# Shaping a nanobody against a HigA2-like helix-turn-helix protein

A loop tyrosine stands out in this site, offering an aromatic ring and hydrogen-bonding groups among helices that carry both charged and nonpolar side chains. The target is a HigA2-like helix-turn-helix domain-containing protein from Commensalibacter intestini, possibly just one domain of it, and the binder is a 124-residue nanobody. All structures and effects here are computed predictions, and real binding may differ.

Target sequence: MRWECNENVSMITSLDIKKNTQGMLNELLQFYKQQGYIQREAQCLISKAVGISKHALSSLCVGKSKKIDAHVYLNIHQYHQEVMGNT

Starting nanobody: QVQLVESGGGLVQAGGSLKVSCAASGRTFSTAFLAWFRQAPGKEREFVSGIDWDDSTYYADSVKGRFTISRDNTKNTVSLQMDSLKPEDTAVYYCAASLGLREGYRRPENYKYWGQGTQVTVSS

Predicted structure:
């Protein structure tokens, strides 16, 4: 993800992180459902893998979280690359 | 990200028992689909057993009732207890892992992570 350097950098950066996190988590849910896991199983698996609660996962998936810790974002990003990268 | 190291192979008499273990590293061990494959000389690598993150277990027909897979998330190990061993079980046994594989788990091409293998030899 690239950031634009302008007067709204921190706000734009926060919105981009939320959209990217939401996208990555929803792609992971869809991937696991295609692999034969039901929604509840996929949520449990993903939340355990990235180290967040199922409540936090649900909030991030719908874009309701107000802020995302950098290490949580990096864990999600890395996990997304591990699962969705080369097959 | 995931490294796998097998141990516990060796020589055993037919009808005997042996336990092979796989130590895994990496932060996602407890959520991986873990499997054992084996390869005899001149043959293709074949699925032996697998265990999913929820401890659901899977076995090749040739080993059902004789082999038992288990995982220990506190030690980051997956083990295969092999009972009633036959000479036909002689092979290199490989530990393998995938991060999202409830379908197609019998196909070795669907696994990203592999150990180096441990030799199991069953003498008659």
């Amino acid at each position: 993800m690239r950031w634009e350097c302008n007067e709204n950098v921190s706000m734009i950066t926060s919105l981009d992180i939320k959209k990217n996190t939401q996208g990555m988590l929803n792609e992971l849910l869809q991937f696991y459902k295609q692999q034969g896991y039901i929604q509840r199983e996929a949520q449990c698996l993903i939340s355990k893998a990235v180290g967040i609660s199922k409540h936090a996962l649900s909030s991030l998936c719908v874009g309701k979280s107000k802020k995302i810790d950098a290490h949580v974002y990096l864990n999600i990003h890395q996990y997304h690359q591990e699962v969705m990268g080369n097959t | 990200q995931v490294q796998l190291v097998e141990s516990g192979g060796g020589l055993v008499q037919a009808g005997g028992s042996l336990k092979v273990s796989c130590a895994a590293s990496g932060r996602t061990f407890s959520t991986a689909f873990l499997a054992w494959f084996r390869q005899a000389p001149g043959k293709e690598r074949e699925f032996v057993s697998g265990i999913d993150w929820d401890d659901s277990t899977y076995y090749a027909d040739s080993v059902k009732g004789r082999f038992t897979i288990s995982r220990d998330n506190t030690k980051n190990t997956v083990s295969l207890q092999m009972d009633s061993l036959k000479p036909e079980d002689t092979a290199v046994y490989y530990c393998a892992a995938s991060l999202g594989l409830r379908e197609g788990y019998r196909r070795p091409e669907n696994y990203k992570y592999w150990g180096q293998g441990t030799q199991v030899t069953v003498s008659s």

Numbering runs sequentially along each chain, without an antibody scheme. Every edit is to the binder, and each round is compared with the current lead, initially the starting nanobody.

## The contacts of the three CDRs

Round 1. Bearing D52->V + D54->R, the binder is predicted to bind far less strongly. In CDR2, D52 hydrogen-bonds to and rests against the loop tyrosine, target Y37, while D54 sits near the like charge of target E41. Arginine looks a natural partner for that glutamate, yet the variant has no reliable pose. Valine cannot keep the hydrogen bond and arginine may be too bulky, but the two effects cannot be separated.

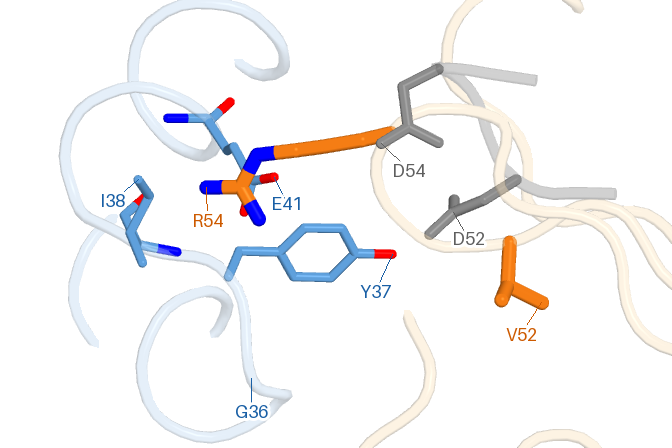
D52->V + D54->R laid onto the earlier pose near target Y37 and E41, with old side chains gray, new ones orange and target residues blue. Each close-up shows one of several predicted models, with close polar atoms joined by dashes; the text goes by what most predictions agree on, which may be fewer bonds.

Round 2. Engineered into the current lead, T31->V + L99->E is predicted to tighten binding, and both edits are kept. In CDR1, V31 retains threonine's contacts with target L45, K48 and A49 and adds Y79, plausibly because a methyl suits this largely nonpolar patch better than a hydroxyl. In CDR3, E99 still meets target V83 but loses leucine's contact with E82 and backbone hydrogen bond to Y32. Binder R102 also gains a backbone hydrogen bond to target Y37. Neither edit can take the credit alone.

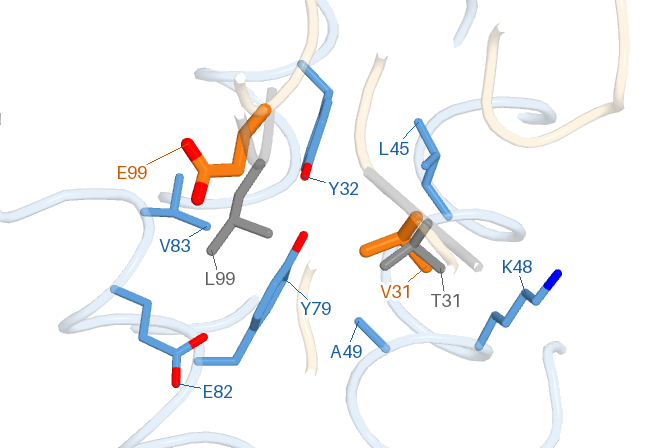
T31->V + L99->E among target Y32, L45, K48, A49, Y79, E82 and V83.

Round 3. Incorporating S30->G is expected to reduce affinity sharply. This CDR1 serine only grazes target K48, yet with glycine no dependable pose emerges. So small a contact hardly explains the loss; glycine may make the loop too flexible.

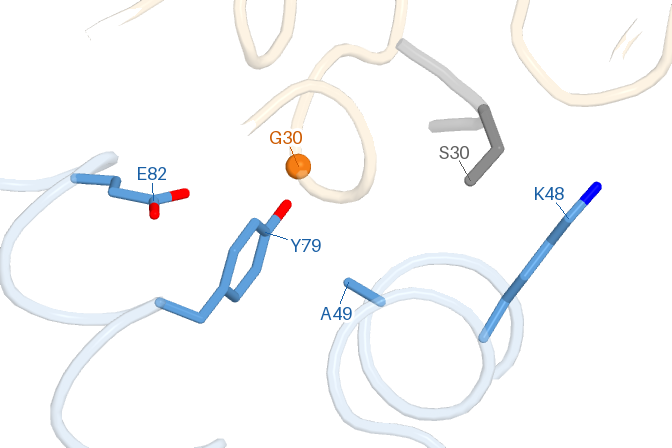
S30->G laid onto the earlier pose near target K48, A49, Y79 and E82.

Round 4. Compared with the current lead, E99->Y produces tighter predicted binding and is carried forward. Where glutamate meets only target V83, tyrosine lies against Y79, E82 and V83 and hydrogen-bonds to E82. The ring probably covers this helix better, and it removes a negative charge near an acidic residue. The gain comes despite a lost backbone hydrogen bond between binder E103 and target Q35.

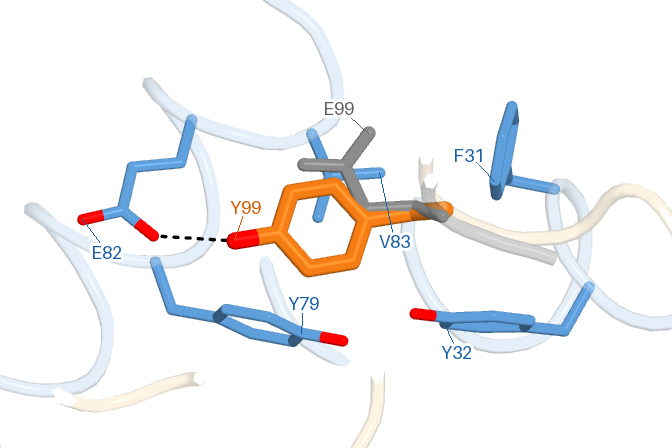
E99->Y beside target Y79, E82 and V83.

## CDR3 and the surface around target Q35

Round 5. With G100->Y + R102->S, the binder is modelled as binding far less strongly, and no pose is trustworthy. G100 lightly brushes target F31, Y32, Q35 and Y37, so a ring may have no room there. R102 lies against target Y37 and forms a salt bridge with E41, which serine cannot replace. Either edit could be responsible.

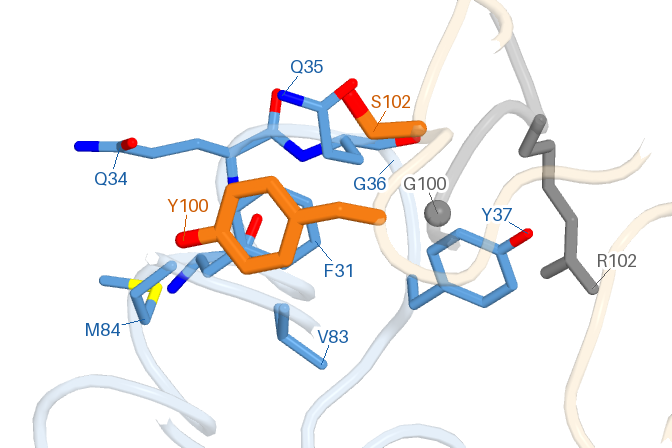
G100->Y + R102->S laid onto the earlier pose near target F31, Q35, Y37 and V83.

Round 6. Introduced on its own, G100->S greatly loosens predicted binding. Serine presses on target F31, Y32 and Q35, which glycine only skims, and binder R27 gains contact with target Q78. More contact is no benefit here. The likely reading is that the loop needs glycine's small size or backbone freedom.

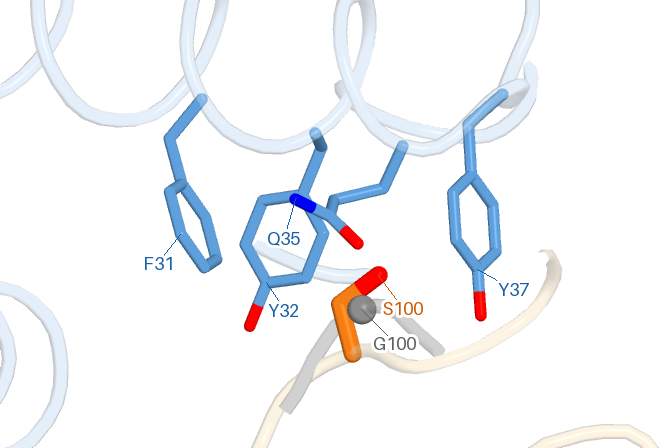
G100->S facing target F31, Y32, Q35 and Y37.

Round 7. Incorporating S98->N is predicted to boost affinity, and the edit joins the current lead. Neither residue touches the target consistently, and hydrogen bonds are lost from binder R27 to target N75 and from binder K112 to the backbone of target V83. The contacts do not explain the gain, though asparagine may influence the shape of CDR3.

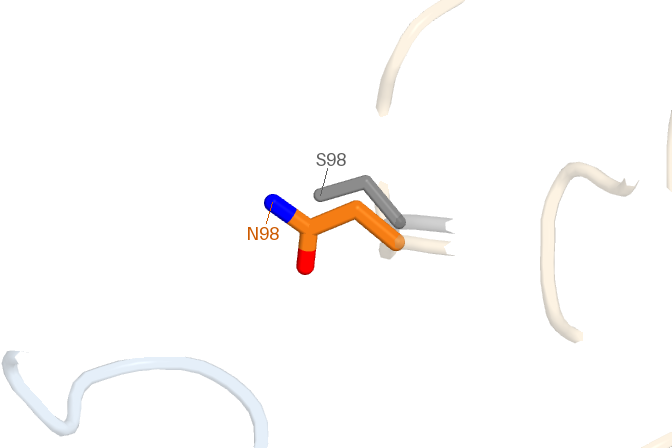
S98->N, with no target residue close enough to draw.

## CDR1 and the helical face

Round 8. Against the current lead, S30->E + Y99->P gives looser predicted binding. E30, like serine, only grazes target K48. P99 meets target F31 and V83 but gives up Y79 and E82, including the hydrogen bond. Binder V31 loses target A49, and R102 loses its backbone bond to target Y37. New hydrogen bonds from binder R102 and E103 to target Q35, and from K112 to target V83, do not compensate. Losing the ring is a plausible cause, though it is not isolated.

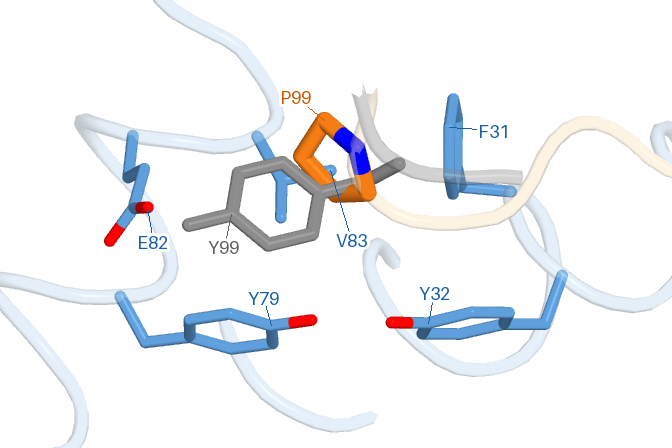
Y99->P, one of the two edits, among target F31, Y32, Y79, E82 and V83.

Round 9. Carrying A32->L, the binder is expected to bind more strongly, so leucine stays. Neither side chain at this CDR1 position makes lasting contact with the target. Elsewhere, binder E103 regains its backbone hydrogen bond with target Q35 and settles against G36, while V31 loses target Y79. The effect seems indirect, perhaps through better packing among the binder's own loops.

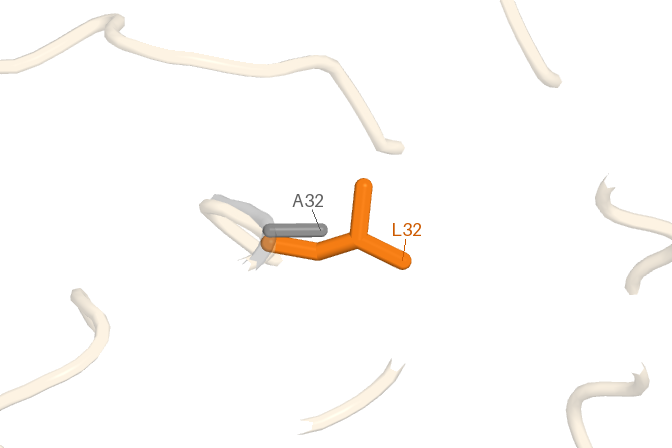
A32->L, with no target residue within drawing range.

Round 10. Built into the current lead, S30->D roughly preserves predicted binding and is not adopted. Serine by now rests against target K48, whereas aspartate only brushes it. An opposite charge near this lysine brings no evident benefit.

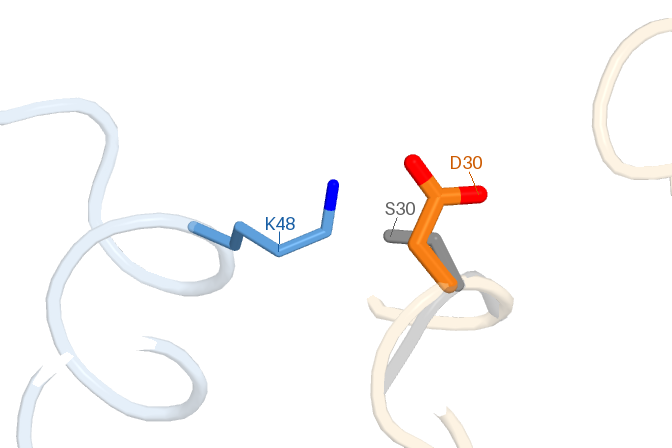
S30->D next to target K48.

## The loop at target Y37 and nearby E41

Round 11. Incorporating E103->A is not expected to alter affinity much, and the current lead stands. Alanine keeps the backbone hydrogen bond with target Q35 and drops the contact with G36, while binder R27 picks up target N75. The glutamate side chain of this CDR3 position appears dispensable.

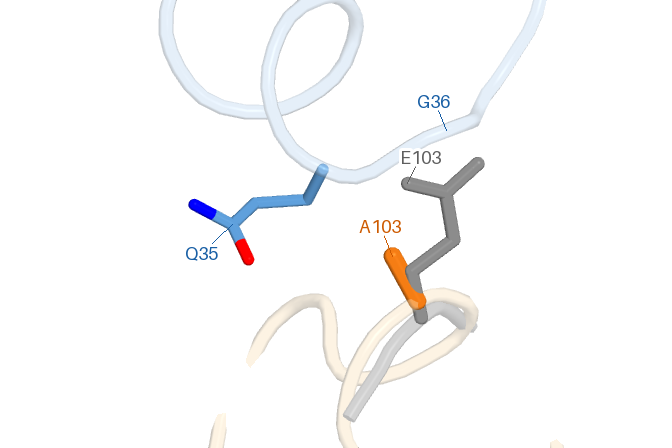
E103->A beside target Q35 and G36.

Round 12. Relative to the current lead, L101->F + E103->H produces looser predicted binding. F101 retains leucine's backbone hydrogen bond to target Y37 and adds contact with Q35. H103 loses the backbone bond with target Q35 and merely skims Q34, Q35 and G36. Binder R102 trades its backbone bond to target Y37 for one with Q35 and meets G36. The rings may shift the loop, but neither can be singled out.

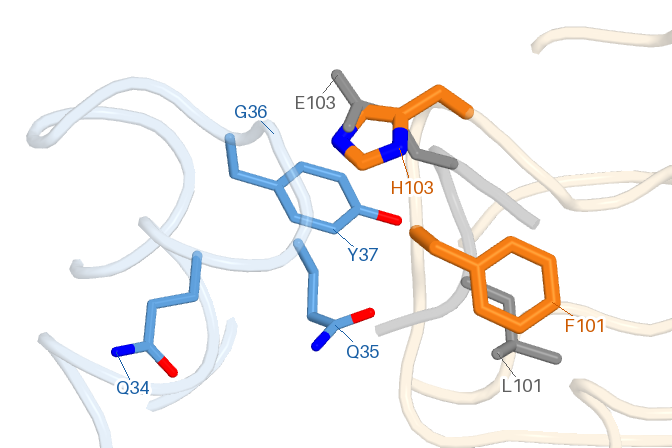
L101->F + E103->H along target Q34, Q35, G36 and Y37.

Round 13. Bearing D54->Y, the binder is predicted to bind far less strongly. The like-charge pairing with target E41 disappears, but tyrosine hardly reaches that residue. Binder D52 loses both its hydrogen bond and its packing with target Y37, and W53 loses target E41. New backbone bonds from binder G100 to target Y37 and from L101 to target Q35 do not make up for this. As with arginine in round 1, a large residue here may displace CDR2.

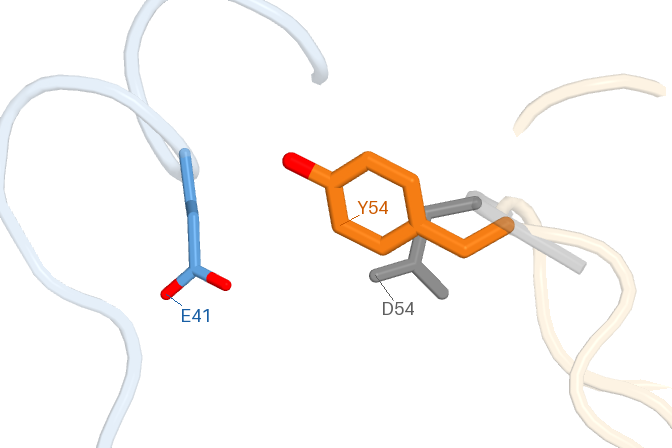
D54->Y near target E41.

Round 14. Engineered into the current lead, V31->T + Y99->V greatly loosens computed binding. T31 keeps target L45 and K48 but loses A49, and binder S30 slips off target K48. V99 holds only target V83, without tyrosine's reach to Y79 or its bond to E82. Both patches thin out together, so their shares of the loss are unknown.

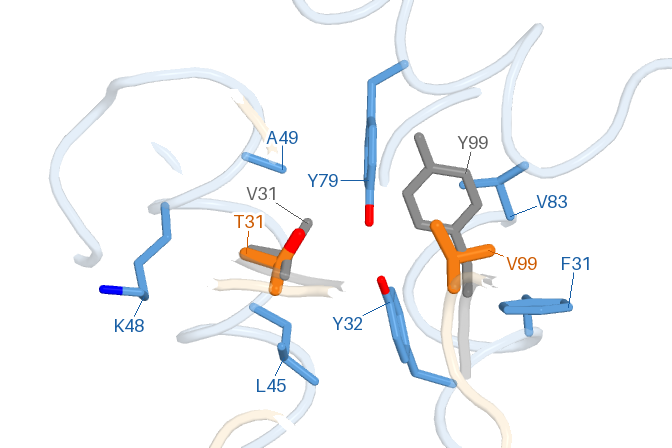
V31->T + Y99->V among target L45, K48, A49, Y79 and V83.

Round 15. Incorporating F33->L is predicted to reduce affinity. This CDR1 phenylalanine just brushes target Y37, and leucine makes no sustained contact. Binder R102 again exchanges its backbone bond to target Y37 for one with Q35 and meets G36, while K112 bonds to the backbone of target V83. The ring may help hold CDR3 in place against the target's loop.

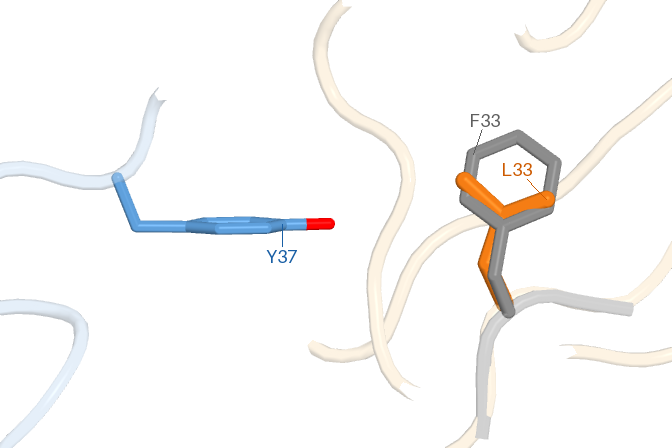
F33->L near target Y37.

Round 16. Set against the current lead, R102->T produces far looser predicted binding. Threonine still touches target Y37 and hydrogen-bonds to the backbone of Q35, but the salt bridge with E41 and the backbone bond to Y37 are gone. Binder E103 also loses target Q35 and G36, while K112 gains a bond to the backbone of target V83. Arginine's length and charge seem to be what lets it span tyrosine and glutamate, consistent with round 5.

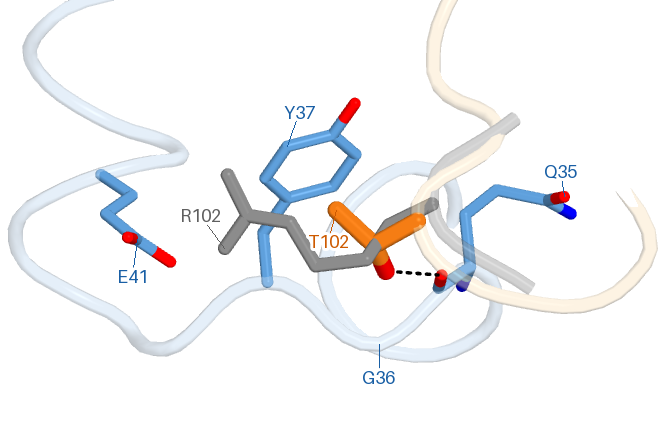
R102->T among target Q35, G36, Y37 and E41.

Round 17. With E103->G, the binder is expected to bind with about the same strength, and the edit is not kept. Glycine only grazes target Q35, losing both the backbone hydrogen bond and the contact with G36. Even that bond therefore appears optional.

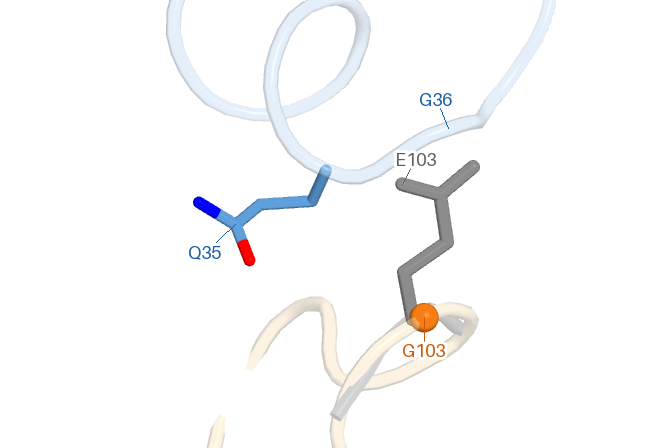
E103->G beside target Q35 and G36.

## The interface as a whole

The best design is the one from round 9. It differs from the start by T31->V + A32->L + S98->N + L99->Y and is predicted to bind far better, with a confidently modelled interface.

Final nanobody: QVQLVESGGGLVQAGGSLKVSCAASGRTFSVLFLAWFRQAPGKEREFVSGIDWDDSTYYADSVKGRFTISRDNTKNTVSLQMDSLKPEDTAVYYCAANYGLREGYRRPENYKYWGQGTQVTVSS

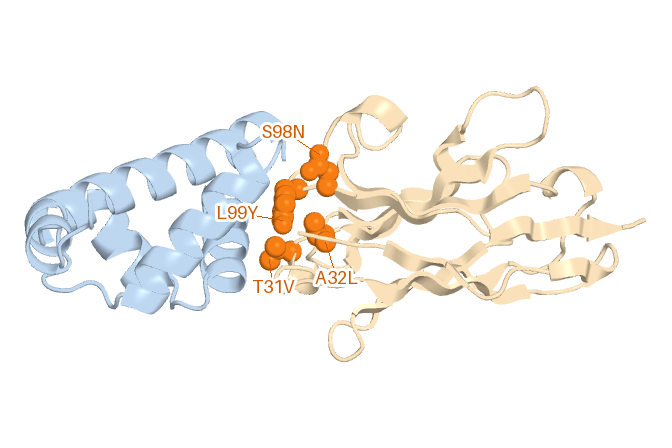
The final complex, with the target pale blue, the binder pale orange and side chains that differ from the start as orange spheres.

Around target Y37 and E41, the predictions favor a long, positive residue at binder position 102 and the original CDR2 arrangement. There D52 bonds to target Y37, W53 lies against target E41, C44 and L45, and D54 stays despite its like charge. W53 is never varied, and D52 only in a pair.

On the helices, they favor a hydrogen-bonding aromatic at binder position 99 for target Y79, E82 and V83. A small nonpolar residue at 31 appears to suit target L45, K48 and A49, though that evidence comes from paired edits. Behind the contacts, binder L32, F33 and N98 are preferred, probably for the shape they give the loops.

Binder position 103 tolerates alanine or glycine, and 30 tolerates aspartate. The predictions argue against glycine at 30, large residues at 54, shortening the side chain at 102, and adding even a small side chain to G100.